Student: The target is a glycosyltransferase subfamily 4-like N-terminal domain-containing protein from a marine sediment metagenome.

Target sequence: MRISFTGTSHRDLTKRQWGELLAYLTKHREEINRIHHGDCINADTQFHALVEHLGMRHLVVLHPPRSSKKRAFCSAPISAAPAPYLKRNRKLATICDVLLAAPAQEREIQRSGTWATIRYARALGRPVKIFIP

Starting minibinder: MSEEEYERLWNELHQAVQFQKDTVRKLNAEGARILKMLFEVKKGYVEGHVKYETKDGEIVKVKIRRPIKN

Here is the predicted structure of the unmutated complex.
Amino acid sequence: MRISFTGTSHRDLTKRQWGELLAYLTKHREEINRIHHGDCINADTQFHALVEHLGMRHLVVLHPPRSSKKRAFCSAPISAAPAPYLKRNRKLATICDVLLAAPAQEREIQRSGTWATIRYARALGRPVKIFIP
Amino acid sequence: MSEEEYERLWNELHQAVQFQKDTVRKLNAEGARILKMLFEVKKGYVEGHVKYETKDGEIVKVKIRRPIKN
Repeated sequence: MRISFTGTSHRDLTKRQWGELLAYLTKHREEINRIHHGDCINADTQFHALVEHLGMRHLVVLHPPRSSKKRAFCSAPISAAPAPYLKRNRKLATICDVLLAAPAQEREIQRSGTWATIRYARALGRPVKIFIP
Repeated sequence: MSEEEYERLWNELHQAVQFQKDTVRKLNAEGARILKMLFEVKKGYVEGHVKYETKDGEIVKVKIRRPIKN
């Protein structure tokens, strides 16, 4: 099972989101064979730390932003070239079997990158697991 | 996992994330400094400022360019 993770670059995961992501990764550890995320500061970095803690770093493919201010530079075996925001969000939604999403707000909003990625994945028929704050 | 073990793990991973974020911030700042130096070498000068005090006691700050030697 290939997973993609999307979360906000504007704040850290809540303890609730973090704990539920830990539980999800632990439960599905033997099924997961690839992990994609955006290599952004905050949510993506905390997700990456969970992946490393579980010994799953070898499965990671990074999809970094062009902005060095927003890029986390996580350590992973594979990294795509930096790309613009919309292209990265589309790629994350397309390349996965399941999208894991940790939005900053429980409500869907138009100016959220995380919610934009959710909408795109749903339009593509990808299952989405939402981790509300 | 006990509540104490969970809290300890949260704190440990959170500290590691903050260390990574701080390290990247420092490296970005150094990279920006190096890039500026490379642009200055390509242009052949370094920008700076000099301050003059006027006869009225005002401080005037003027932008200047200094050639890079060699």

Tutor: All structures and outcomes discussed here are computed predictions, plausible but untested by experiment.

Student: What does A16K do in the binder's first helix?

Tutor: Ala16 has no contacts to assign, since the starting design cannot be placed reliably on the target. Predicted binding is greatly improved, and this mutant becomes the current lead. Lys16 forms a salt bridge with target Glu52, a charge pairing that probably helps position the helix.

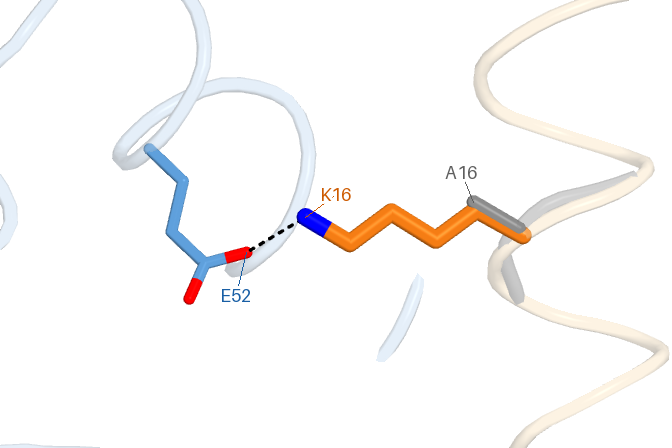
A16K beside target Glu52, with the old side chain gray, the new one orange and target residues blue. These views use one predicted model apiece and draw its polar contacts as dashes; some don't hold up in repeat predictions, and the text doesn't count them.

Student: What about V17A, where the valine rests against target Thr45 and Gln46?

Tutor: It is predicted to impair binding, so valine stays. Ala17 touches the same pair, and binder His14 gains a hydrogen bond to target Gln46, but a lone methyl may fill the space less well.

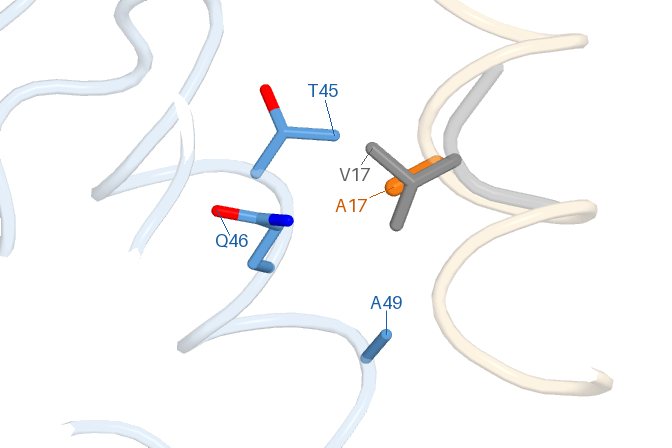
V17A with target Thr45, Gln46 and Ala49.

Student: And K16N, replacing the partner of target Glu52?

Tutor: Predicted binding is sharply reduced, and no dependable pose remains. Asparagine is probably too short, and lacks the charge, to complement the glutamate.

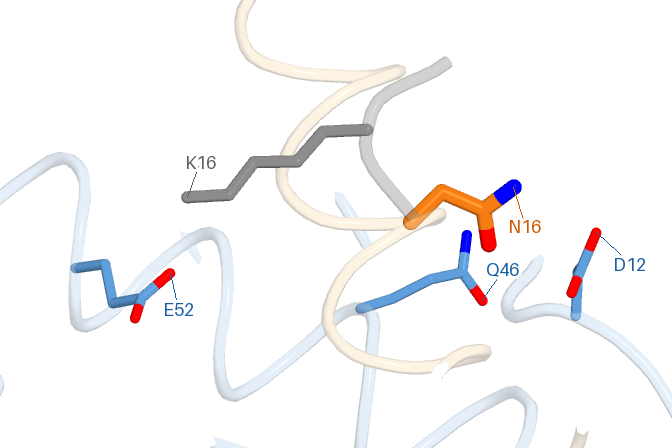
K16N overlaid on the earlier pose, with target Asp12, Gln46 and Glu52.

Student: Binder Val24 lies against target Phe73. How does V24A fare?

Tutor: It is predicted to be deleterious. Ala24 touches target Ala72 instead, while binder Gln20 gains contacts with target Thr45 and Phe73, and binder Leu27 also meets that phenylalanine. These apparently fail to make up for valine's larger nonpolar surface.

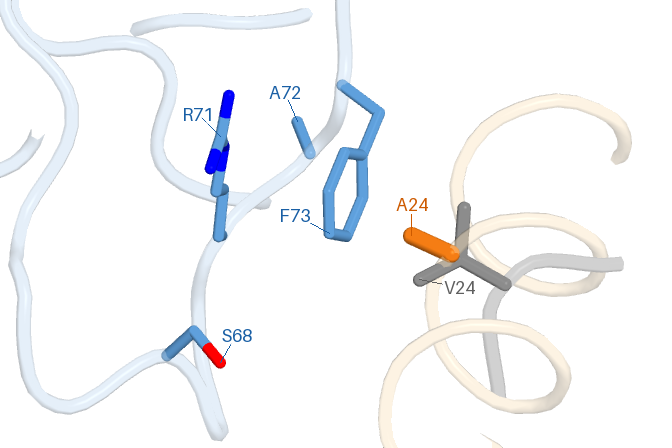
V24A with target Ser68, Arg71, Ala72 and Phe73.

Student: What happens with V62K in the third strand, where valine has no lasting target contact?

Tutor: Predicted binding is essentially unchanged, and the mutation is not kept. Lys62 finds no steady partner either, presumably because it lies outside the interface.

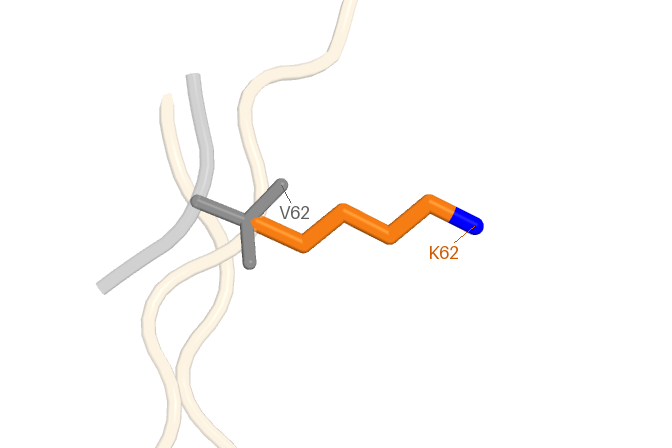
V62K with the old binder overlaid on the new pose and no target residue close enough to draw.

Student: And Y6I/L9S/W10F, early in the first helix?

Tutor: All three original residues touch target Trp18, and respectively also target Gly19, His53 and Lys15. The combination is predicted to diminish binding severely, leaving no reliable placement. Smaller side chains may strip the hydrophobic cover from that tryptophan, though no single mutation can be blamed.

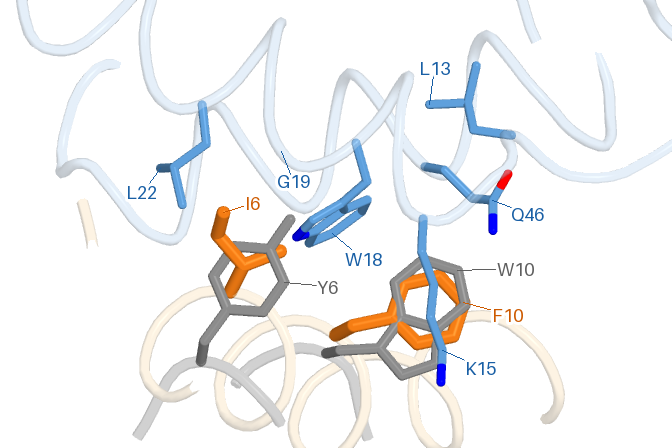
W10F and Y6I with target Leu13, Lys15, Trp18, Gly19, Leu22 and Gln46.

Student: Binder Gln20 hydrogen-bonds to the backbone of target Ala72. What does Q20A do?

Tutor: Predicted binding is greatly reduced, and the pose becomes uncertain. Alanine cannot make that side-chain bond and probably offers too little bulk in exchange.

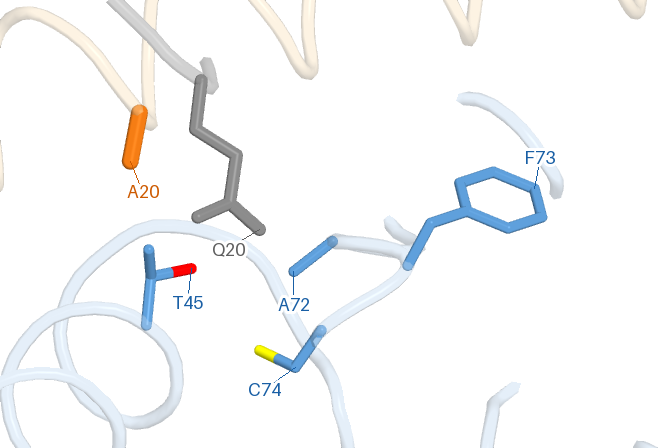
Q20A with target Thr45, Ala72, Phe73 and Cys74.

Student: How about E7D/K16V/N28D?

Tutor: Binder Glu7 and Lys16 form salt bridges with target Lys15 and Glu52, while binder Asn28 touches target Ser68 and hydrogen-bonds to its backbone. This mutant is predicted to be strongly deleterious and has no trustworthy pose. Losing the charge at position 16 could suffice, judging by K16N, but the other mutations may contribute.

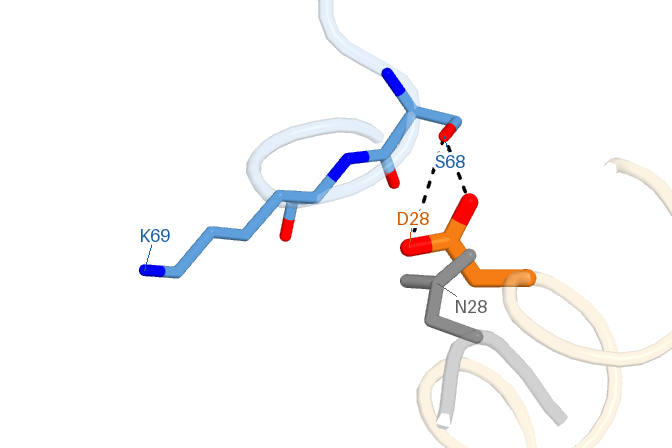
N28D with target Ser68 and Lys69.

Student: What of H14N/Q18E/Q20F?

Tutor: Binder His14 grazes target Asp12 and Gln46, binder Gln18 grazes the same aspartate, and binder Gln20 bonds to target Ala72. The set is predicted to impair binding badly, with no clear docking position. Glutamate might repel the aspartate, or phenylalanine might crowd its site; the effects cannot be separated.

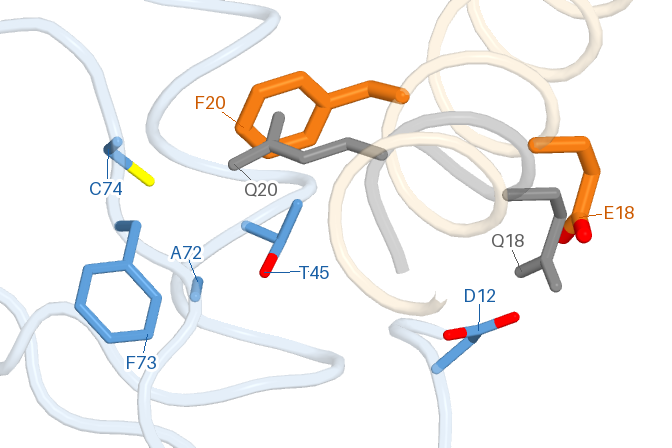
Q20F and Q18E with target Asp12, Thr45, Ala72, Phe73 and Cys74.

Student: Does K16R matter, given lysine's salt bridge to target Glu52?

Tutor: It is predicted to be about neutral, so the current lead still carries only A16K. Arg16 holds no steady target contact, so the contacts don't explain this tolerance. Perhaps a positive charge nearby is enough here.

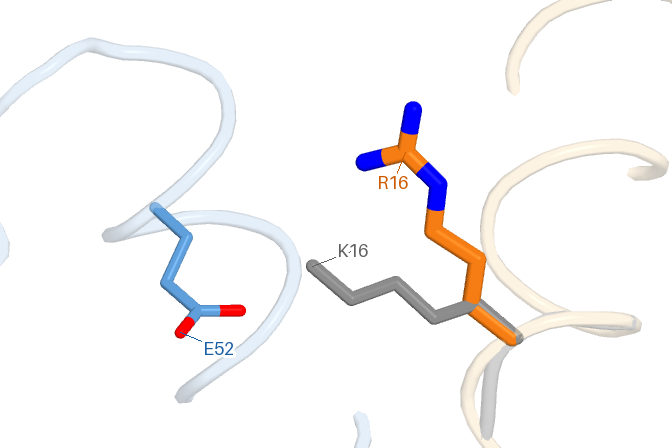
K16R with target Glu52.

Student: And E7A/K16R/Q20I? The old residues pair with target Lys15, Glu52 and the Ala72 backbone, respectively.

Tutor: Predicted binding is improved, making this the current lead. Ala7 has no steady partner, Arg16 bridges to target Glu52, and Ile20 nestles against target Thr45. Binder Lys21 gains a salt bridge to target Asp12. Binder Ile34 and Met37, on the first strand, replace Val24 against target Phe73, and binder Leu13 leaves target Leu50. The binder may sit more favorably, but this mutant alone cannot say which mutation is responsible.

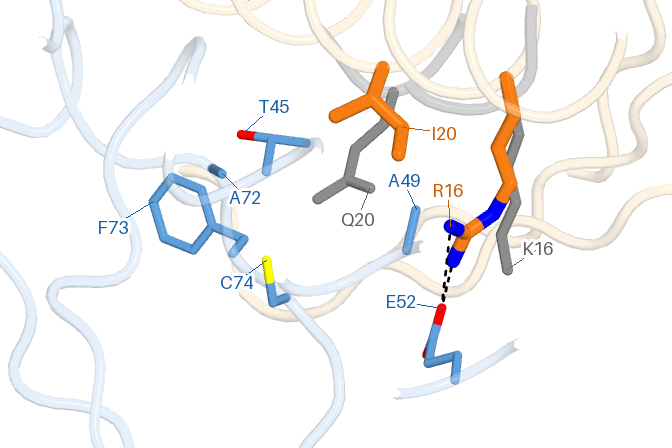
Q20I and K16R with target Thr45, Ala49, Glu52, Ala72, Phe73 and Cys74.

Student: With arginine now bridging to target Glu52, what does R16K do?

Tutor: It is predicted to boost binding greatly, and this becomes the current lead. Lys16 makes the same bridge, while binder Tyr6 and Gln18 lose hydrogen bonds to the target's Lys15 backbone and Asp12. The contacts don't account for the gain. Since the two residues were comparable earlier, any preference for lysine seems to depend on its surroundings.

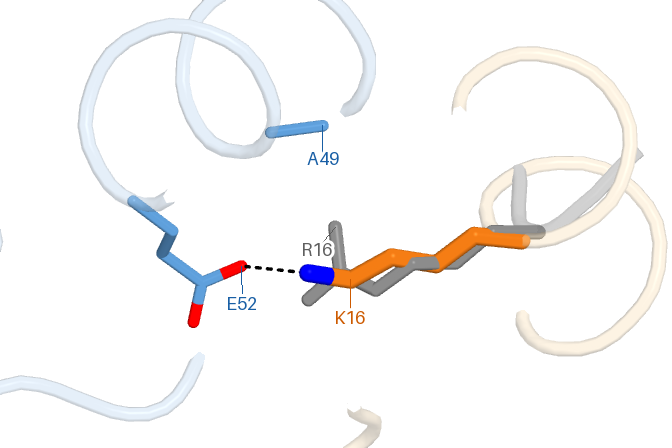
R16K with target Ala49 and Glu52.

Student: What about Y6F/H14Y/I20Q?

Tutor: Binder Tyr6 lies on target Trp18 and Gly19, binder His14 skims target Asp12, and binder Ile20 meets target Thr45. Predicted binding is much reduced. Phe6 retains only the glycine contact, Tyr14 merely brushes the target, and Gln20 bonds to the target's Ala72 backbone. Binder Leu13 and Val24 gain packing, but Lys21 loses its salt bridge, and Ile34 and Met37 leave target Phe73. Those losses plausibly outweigh the gains.

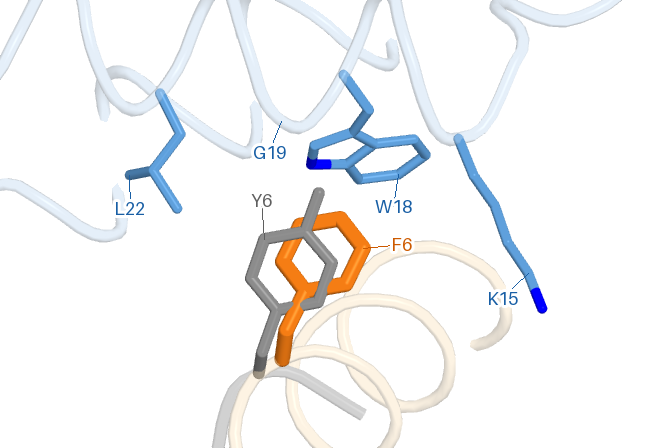
Y6F with target Lys15, Trp18, Gly19 and Leu22.

Student: And I20Q alone, changing the residue against target Thr45?

Tutor: That is predicted to be highly deleterious, so isoleucine stays. Gln20 recovers its bond to target Ala72, and some other contacts appear, yet the same salt bridge and strand contacts vanish. This isolates position 20: a branched hydrophobic side chain appears to seat the binder so that helix and strand both engage.

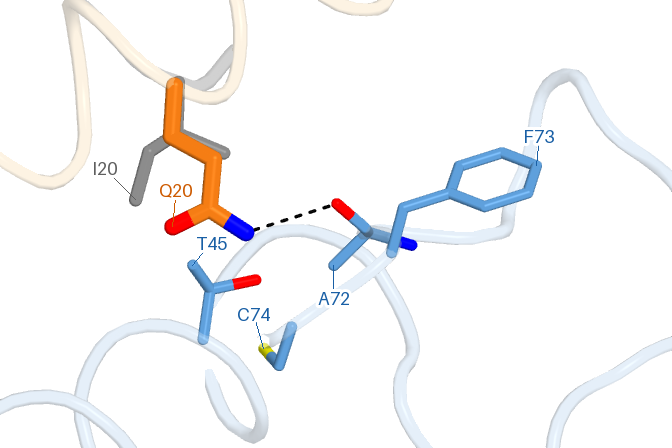
I20Q with target Thr45, Ala72, Phe73 and Cys74.

Student: Binder Val17 still contacts target Thr45 and Gln46. How does V17A behave in this background?

Tutor: Predicted binding is roughly unchanged, and valine is retained. Ala17 scarcely reaches those residues, but binder Leu13, Val24 and Asn28 gain packing against target Ala49, Ala72 and Ser68, respectively. That may offset a loss of bulk that was costly earlier.

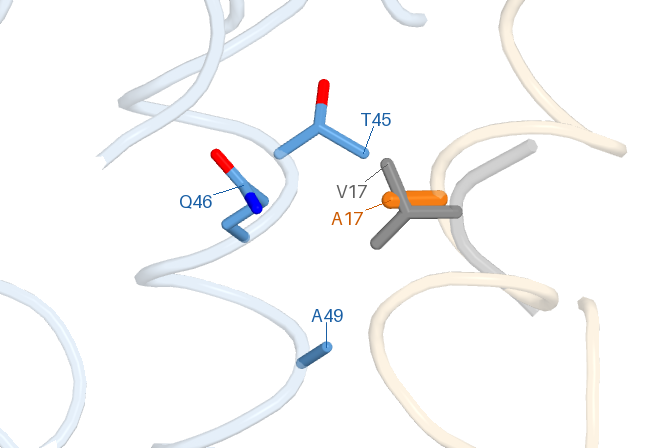
V17A with target Thr45, Gln46 and Ala49.

Student: What does H14Y/V17A/I20Q do? The histidine grazes target Asp12, the valine touches target Thr45 and Gln46, and the isoleucine shares that threonine.

Tutor: It is predicted to diminish binding greatly. Binder Tyr14 and Gln18 hydrogen-bond to target Asp12, binder Ala17 keeps valine's partners, and binder Gln20 touches target Thr45 while bonding to the target's Ala72 backbone. However, binder Ile34, Met37 and Leu38 lose their hold on target Phe73 and Ser75. As with I20Q alone, extra hydrogen bonds seem a poor trade for strand packing.

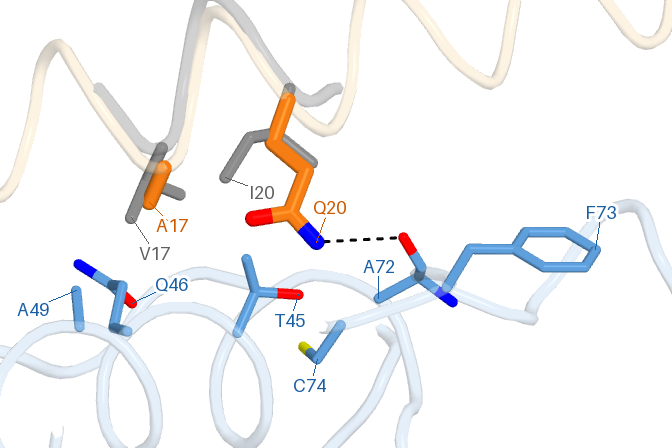
V17A and I20Q with target Thr45, Gln46, Ala49, Ala72, Phe73 and Cys74.

Student: Which design is best overall?

Tutor: The one carrying E7A/A16K/Q20I, whose predicted binding is greatly improved over the start, with a confidently modelled interface.

Its sequence: MSEEEYARLWNELHQKVQFIKDTVRKLNAEGARILKMLFEVKKGYVEGHVKYETKDGEIVKVKIRRPIKN

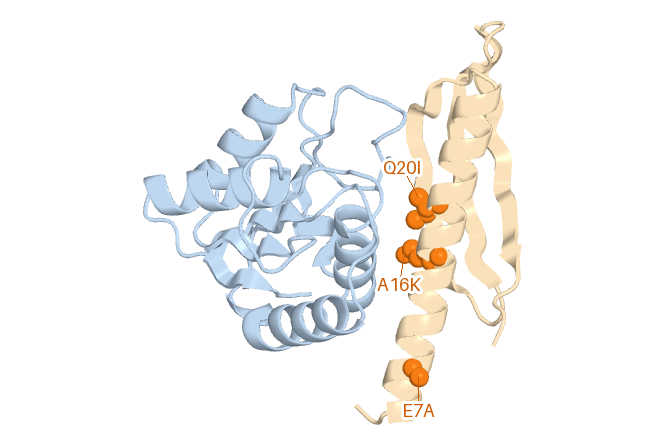
The final complex, with the target pale blue, the binder pale orange and the E7A/A16K/Q20I side chains as orange spheres.

Student: What does this target want from a binder?

Tutor: The predictions most clearly favor a long, positive side chain at binder position 16, preferably lysine, facing target Glu52, and isoleucine at position 20 against target Thr45. That isoleucine goes with binder Lys21 bridging to target Asp12 and the hydrophobic binder residues Ile34 and Met37 covering target Phe73.

They also favor bulky aromatic and aliphatic residues, the binder's Tyr6, Leu9 and Trp10, around target Trp18, though the evidence comes only from combined mutations. Further modelled support comes from binder Leu13 on target Leu50 and His53, binder Leu38 on target Ser75, and binder Asn28 bonding to the target's Ser68 backbone. Valine is the safer choice at binder positions 17 and 24, while the salt bridge from position 7 appears dispensable.

The predictions argue against short, uncharged residues at binder position 16, alanine or glutamine at 20, shrinking the cluster around target Trp18, and gaining hydrogen bonds at the expense of the strand's hydrophobic packing.